# An antibody Fv against a bacterial DUF5049 domain-containing protein

The starting design is an antibody Fv whose heavy and light chains both meet the target, a bacterial DUF5049 domain-containing protein. All structures and outcomes described here are computed predictions, and none comes from an assay.

Target sequence: MGIENLITDKIYRQIIVIRDSGVCNMFDLPRVQEEAYKKGYYELVVFLNEHKKEYAEFILTGKR

Starting Fv: VH: EVQLVESGGGLVKPGGSLKLSCAASGFTFSKYNMSWVRQSPEKRLEWVATIYNDGSHAYYPDSVKGRFTISRDNAKNTLYLQMSSLRSDDTAIYYCTREANIGPFFDYWGQGTILTVSS VL: DIVVTQSPKFMSTSAGDRVSITCKARQDVLLGLNWYQQKPGQSPKLLIYRDSIRYTGVPDRFTGSGSGTDFTLTISSVQSEDVADYFCQQSDFYYRTFGAGTKLELK

Structure prediction before any mutation:
Amino acid sequence: MGIENLITDKIYRQIIVIRDSGVCNMFDLPRVQEEAYKKGYYELVVFLNEHKKEYAEFILTGKR
Amino acid sequence: EVQLVESGGGLVKPGGSLKLSCAASGFTFSKYNMSWVRQSPEKRLEWVATIYNDGSHAYYPDSVKGRFTISRDNAKNTLYLQMSSLRSDDTAIYYCTREANIGPFFDYWGQGTILTVSS
Amino acid sequence: DIVVTQSPKFMSTSAGDRVSITCKARQDVLLGLNWYQQKPGQSPKLLIYRDSIRYTGVPDRFTGSGSGTDFTLTISSVQSEDVADYFCQQSDFYYRTFGAGTKLELK
């Protein structure tokens, strides 16, 4: 049992910074990826490319 | 009150082109992603385009990619759909729709404008 | 790309009956399944979003349920104003796909 938690503390904080900034709709994945890249959040950029399902679950539920 | 009013539909021959417009009012247009959804004579609904609130990105299903271009003018509160290389199976009612900010679903719909592609 | 299969295509029922409409996706729906109502001569209107949340003004008799790949719209006591076509719609980060629709009629 158990899926490794792919949303690390670092990725979590980076998502929250972008969400709280209000610069884009968090459902607009390409815009979130662009904002992450601009901020130098490269771990998040990789996560969004590779783990879209886990990102979707997080933005819908708030649960890591 | 949110209102979306489409215009520009008509009768076009196969291979032709047509541009649809949608006038938006009652909300801050530049804060919302906007979409076009069409309904065939058989009543089937098909999403055909979405454009982000700032115009930075647009997405299409394979059925219309390369033939349709969605655009917006936020200064005029207007959404557009440029259609080219039209085929008989593009015949439909075309609805202007607003996407919600809390998910990719269509919370307001216009009354639609009719496109008929026929010889 | 995500195909959704909606059933039944047609439903004829009596006022007061409980009815259910199903929508099945080939893959997990990432960003929620939504339901629309289209009354005769009208544009579609949002009924349920994110599987089960009623849109503003939607009566309690409409209930959305399900998760993953299997979703149901239930009308607990059909009224005459519920005569309409009903459509499900899945969404992910790029695509939106509608079911083929269900026509609800009263006998």

Residues are numbered sequentially along each chain, not by an antibody scheme, and binder residues are labelled heavy or light.

The heavy chain sits where a target loop, carrying F27 and D28, runs into a helix carrying P30, R31 and E34. Heavy N33 hydrogen bonds to target D28, and heavy D54 forms a salt bridge with R31. Heavy Y52 and H57 rest against P30 and R31, with Y52 also reaching D28 and H57 hydrogen bonding to E34.

The light chain covers the helical surface from target K52 to L60. Light F93 lies among L29, K52, Y55, A56 and I59, and light L31 against F27, A56 and L60. Light D28 pairs with target K53, light R50 hydrogen bonds to the backbone of L60, and light Y94 touches P30.

Each design is made from, and compared with, the best design so far, called the reference.

## Around target F27 and the lysine-bearing helix

Design 1 combines heavy I102D in CDR-H3 with light L30W in CDR-L1. The isoleucine only grazes target F27, while the leucine rests on K53. The design is a better predicted binder and becomes the reference, carrying both mutations forward. Light W30 spans target K52 and K53, and heavy D102 remains marginal. Heavy N101 gains a hydrogen bond to target N25 and heavy P104 settles against F27, although light F93 loses I59. A broad indole may suit the aliphatic stems of the lysines, but neither mutation is tested alone, so neither can take the credit.

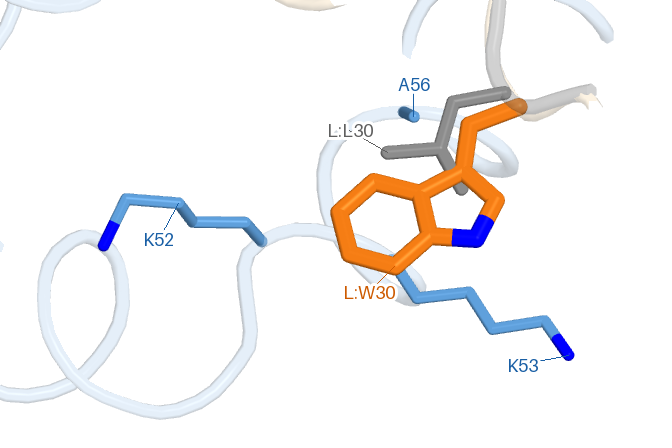
Light L30W beside target K52, K53 and A56, with the old side chain in gray, the new one in orange and target residues in blue. Dashes in these pictures mark polar contacts in a single prediction; a bond that most other predictions lack is treated as absent in the text.

Design 2 makes heavy G103Y, replacing a CDR-H3 glycine that just brushes target F27. It ranks far worse and is set aside. The tyrosine does reach F27 and L60, but light D28 loses its salt bridge to K53, and heavy N101 now bonds to N25 through its backbone instead of its side chain. The loop may need the flexibility or small size of glycine more than it needs extra hydrophobic contact.

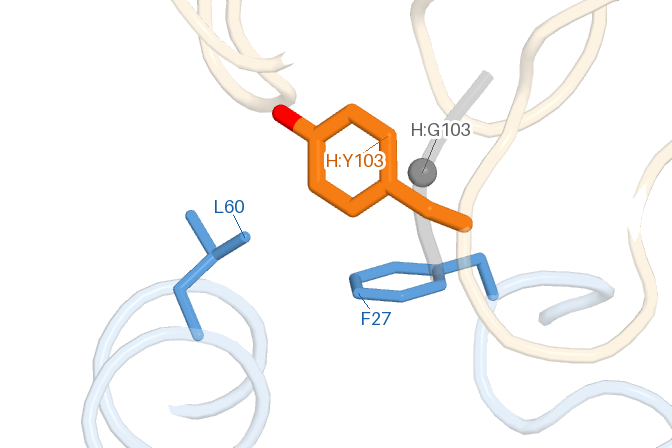
Heavy G103Y with target F27 and L60.

Design 3 pairs heavy H57F in CDR-H2 with light F93L in CDR-L3. The histidine lies on target P30 and R31 and hydrogen bonds to E34, and the phenylalanine contacts L29, K52, Y55 and A56. This variant is expected to be a much weaker binder. It cannot be placed reliably on the target, so its contacts are unknown. Phenylalanine cannot make the histidine's hydrogen bond, and leucine offers less surface than an aromatic ring; either change, or both, could be responsible.

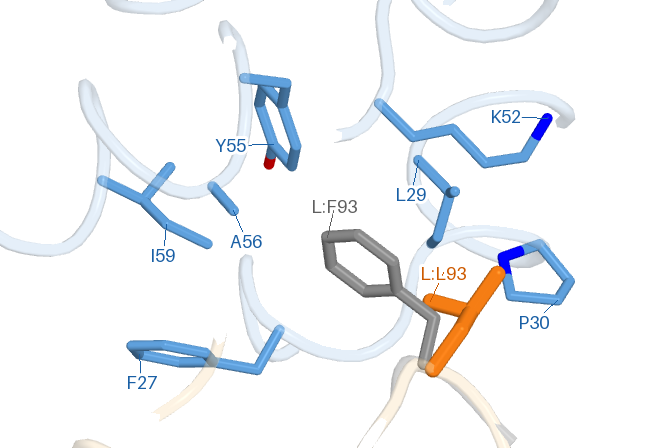
Light F93L, with the variant laid onto the earlier design's pose, among target F27, L29, P30, K52, Y55, A56 and I59.

## Around target D28, P30 and R31

Design 4 introduces heavy Y52H in CDR-H2, where the reference tyrosine leans on target D28 and R31. The result is a far poorer predicted binder. The histidine keeps D28 but lets go of R31, and heavy H57 leaves P30, while heavy Y59 picks up P30 and light F93 picks up F27. One reading is that the imidazole still occupies the space without preserving the tyrosine's fit.

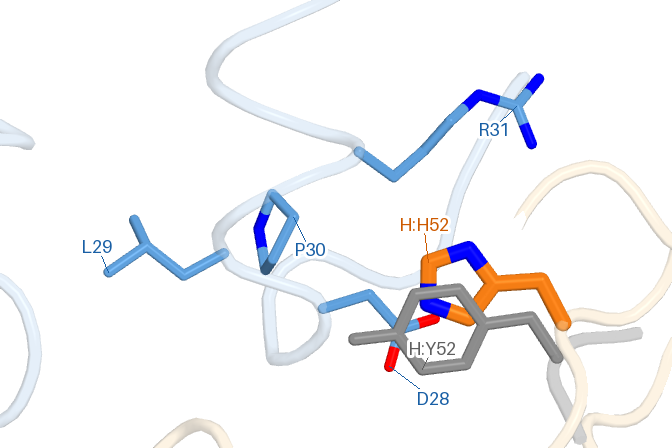
Heavy Y52H with target D28, L29, P30 and R31.

Design 5 carries heavy N33D and heavy D102S. The CDR-H1 asparagine hydrogen bonds to target D28, whereas the CDR-H3 aspartate is only fleetingly near F27. The pair ranks far worse, and no dependable binding geometry emerges. An aspartate facing target D28 would bring like charges together, which is a plausible cause, although a contribution from D102S cannot be excluded.

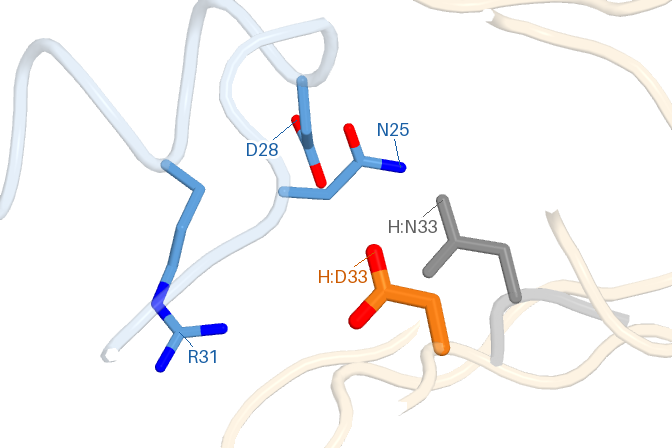
Heavy N33D with target N25, D28 and R31.

Design 6, heavy Y52W, puts a larger ring in place of the tyrosine that contacts target D28 and R31. It is expected to bind much more weakly. The tryptophan hydrogen bonds to D28 and spreads over D28, P30, R31 and E34. Hydrogen bonds also appear from heavy N53 to target R31 and the V23 backbone, and from heavy Y59 to D28. Heavy H57, however, loses its hold on P30, R31 and E34. The indole appears to displace its neighbour, and its own extensive contacts do not compensate.

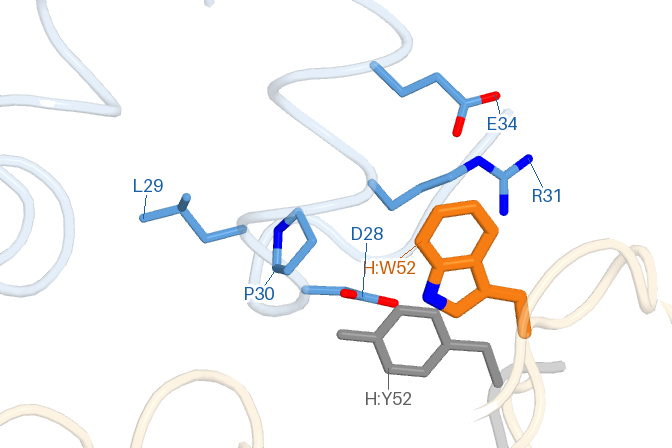
Heavy Y52W with target D28, L29, P30, R31 and E34.

In design 7, heavy Y59S shortens a CDR-H2 residue that makes only glancing contact with target P30. The design ranks worse. The serine has no lasting contact with the target, heavy H57 loses R31 and E34, and heavy P104 loses F27. Light F93 gains I59 and light Y94 gains K52. A long side chain at heavy 59 may help hold nearby H57 in position, even when it contributes little directly.

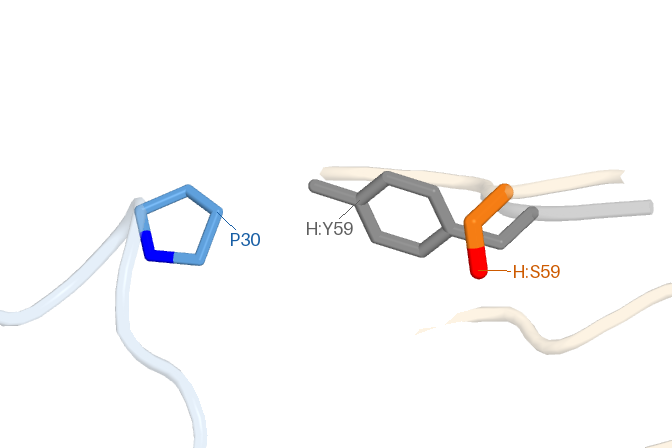
Heavy Y59S with target P30.

Design 8 changes the same tyrosine at the edge of target P30, this time by heavy Y59M. Its predicted binding is about the same, and the reference is retained. Methionine also fails to engage the target steadily. The heavy N101 bond to N25 and the heavy P104 contact with F27 disappear, and light F93 gains F27. Heavy H57 keeps its contacts, consistent with methionine supplying support that serine does not.

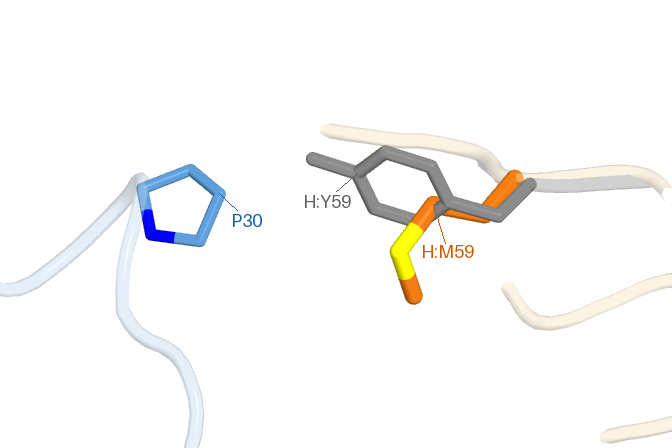
Heavy Y59M with target P30.

Design 9 makes heavy D54G, removing the CDR-H2 carboxylate that pairs with target R31. A much weaker binder is predicted. The glycine makes no persistent contact, and new contacts from heavy Y59 to P30 and light Y94 to K52 do not make up for it. Loss of the salt bridge is the likeliest explanation, though glycine may also loosen the loop.

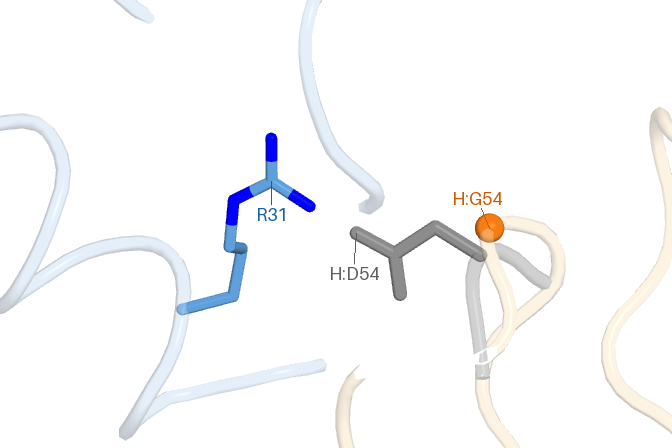
Heavy D54G with target R31.

Design 10 joins heavy N33Y to light L31Y. The asparagine is a hydrogen-bond partner of target D28, and the CDR-L1 leucine sits against F27 and A56. The combination ranks far worse, with no trustworthy placement on the target. Both mutations add bulk where the reference already meets the target, so crowding is plausible, but it cannot be assigned to either site.

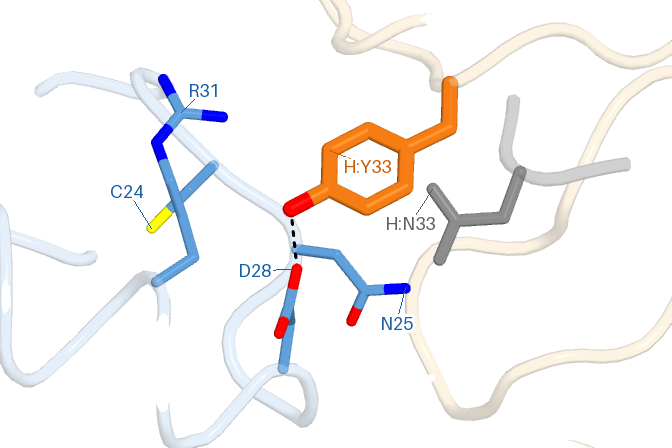
Heavy N33Y with target C24, N25, D28 and R31.

Design 11, heavy Y52S, exchanges the ring lying on target D28 and R31 for a small hydroxyl side chain. It is a far better predicted binder and becomes the reference. The serine retains contact with R31, heavy N53 hydrogen bonds to R31 and the V23 backbone, and heavy H57 now lies against E34 as well as P30 and R31.

The same N53 bonds appear with tryptophan, so they cannot explain the gain alone. Serine may leave room for them without displacing H57. Since histidine is smaller than tyrosine yet ranks far worse, the benefit seems to require removing the ring altogether.

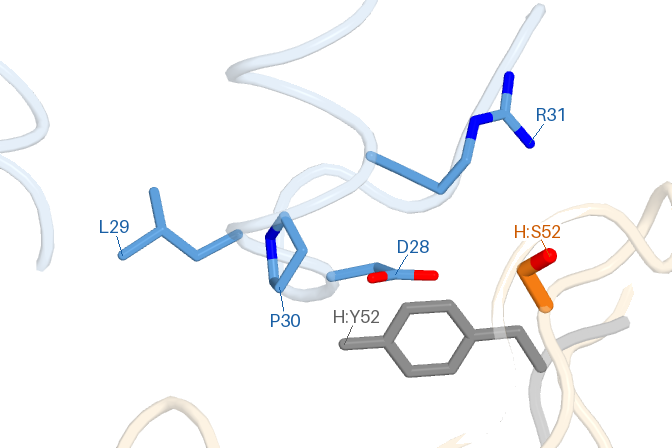
Heavy Y52S with target D28, L29, P30 and R31.

## Along the edges of the interface

Design 12 combines heavy N101Q with light W30E. The asparagine hydrogen bonds to target N25, and the tryptophan covers K52 and K53. The ranking is essentially unchanged, and neither mutation is kept. Heavy Q101 only skims N25 and F27, while light E30 skims K52, A56 and L60 without forming a salt bridge. The lost contacts may be dispensable, or a negative charge near the lysines may offset their loss.

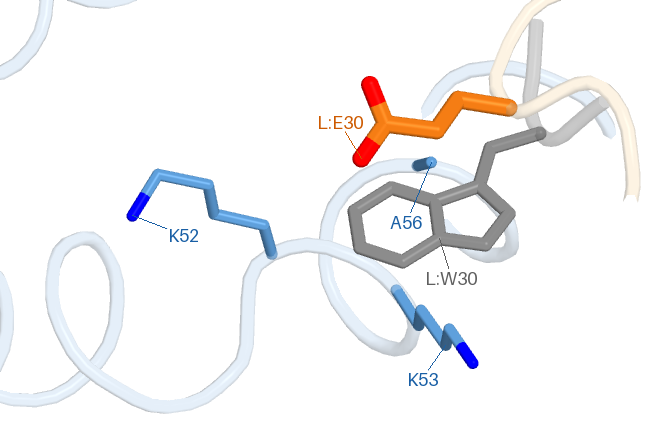
Light W30E with target K52, K53 and A56.

Design 13 makes heavy F105Y in CDR-H3 and light D51N in CDR-L2, at positions with no sustained target contact. It ranks level with the reference, which stays in place. Neither new residue engages the target, probably explaining why these conservative changes are tolerated.

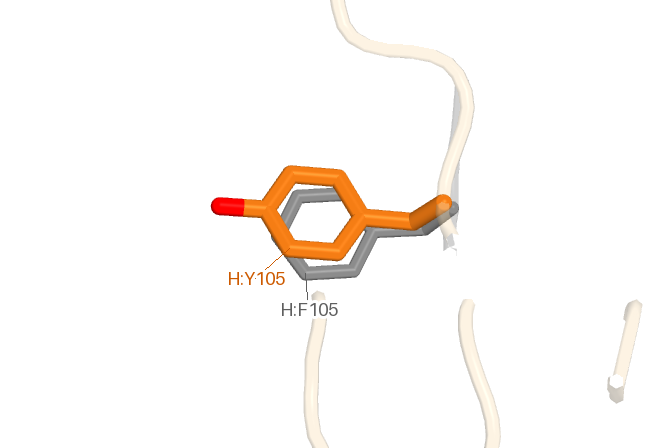
Heavy F105Y, with no target residue close enough to be drawn.

Design 14 couples heavy S56T with light Y94Q. The CDR-H2 serine lies at the fringe of target R31 and E34, and the CDR-L3 tyrosine rests on P30 and K52. Predicted binding is much the same, and the reference stands. The threonine stays peripheral and the glutamine loses steady contact. Heavy H57 also gives up its packing against P30 and E34, and heavy N101 its bond to N25. The contacts do not explain why these losses cost so little.

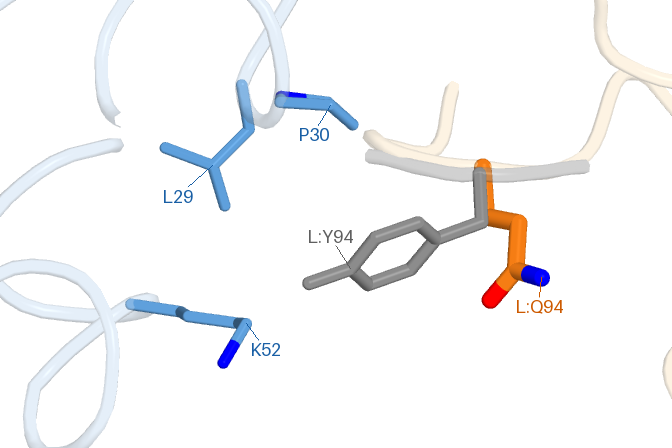
Light Y94Q with target L29, P30 and K52.

Design 15 brings together heavy Y59W and light D28N. In the current reference, heavy Y59 hydrogen bonds to target D28 and lies against both it and P30, while light D28 forms a salt bridge with target K53. The variant is a poorer predicted binder and is not adopted. The tryptophan keeps only its packing against target D28, and the asparagine disengages. Heavy S52 loses R31, although heavy D54 gains packing there and heavy N33 against target D28. Losing the tyrosine hydroxyl or the light-chain charge could each account for the decline.

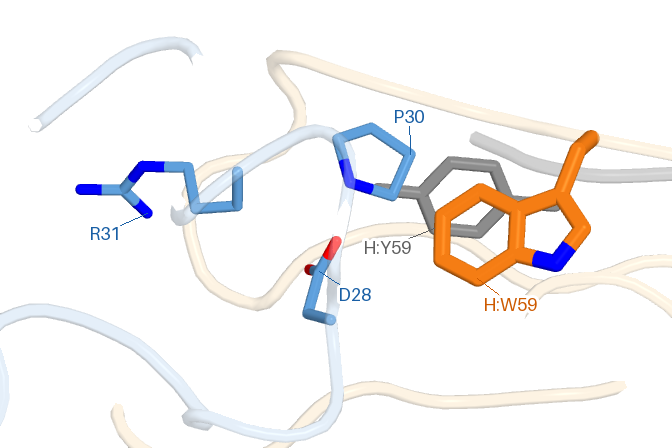
Heavy Y59W with target D28, P30 and R31.

## The resulting interface

Design 11 is the best overall, carrying heavy Y52S, heavy I102D and light L30W. It ranks far better than the starting design, and its interface is predicted with confidence.

Final Fv: VH: EVQLVESGGGLVKPGGSLKLSCAASGFTFSKYNMSWVRQSPEKRLEWVATISNDGSHAYYPDSVKGRFTISRDNAKNTLYLQMSSLRSDDTAIYYCTREANDGPFFDYWGQGTILTVSS VL: DIVVTQSPKFMSTSAGDRVSITCKARQDVWLGLNWYQQKPGQSPKLLIYRDSIRYTGVPDRFTGSGSGTDFTLTISSVQSEDVADYFCQQSDFYYRTFGAGTKLELK

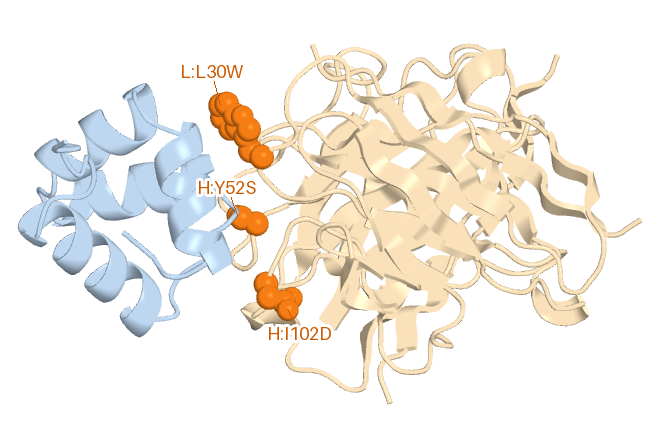
The whole final complex, with the target in pale blue, the binder in pale orange and side chains that differ from the start as orange spheres.

Around target D28 and R31, the predictions favor compact polar residues: serine at heavy 52, an acid at heavy 54 to pair with R31, and N53 within reach of R31 and the V23 backbone. Heavy N33 and Y59 supply neutral hydrogen-bond partners for target D28, and heavy H57 covers P30, R31 and E34. On the other side, the favored design sets aromatic light F93 into the patch around target L29, Y55, A56 and I59, light L31 against F27 and A56, and acidic light D28 opposite K53. The evidence for heavy N33 and H57 and for these light-chain residues comes from contacts and paired mutations only.

The predictions argue against rings at heavy 52, tyrosine in place of heavy G103, removal of the heavy D54 carboxylate and shortening of heavy Y59 to serine. More tentatively, they disfavor charge or bulk at heavy 33. Heavy 56, 101 and 105 and light 30, 51 and 94 appear more tolerant, at least in the pairs tried. Leaving room for neighbouring polar contacts seems to matter more on this target than covering it with the largest side chain.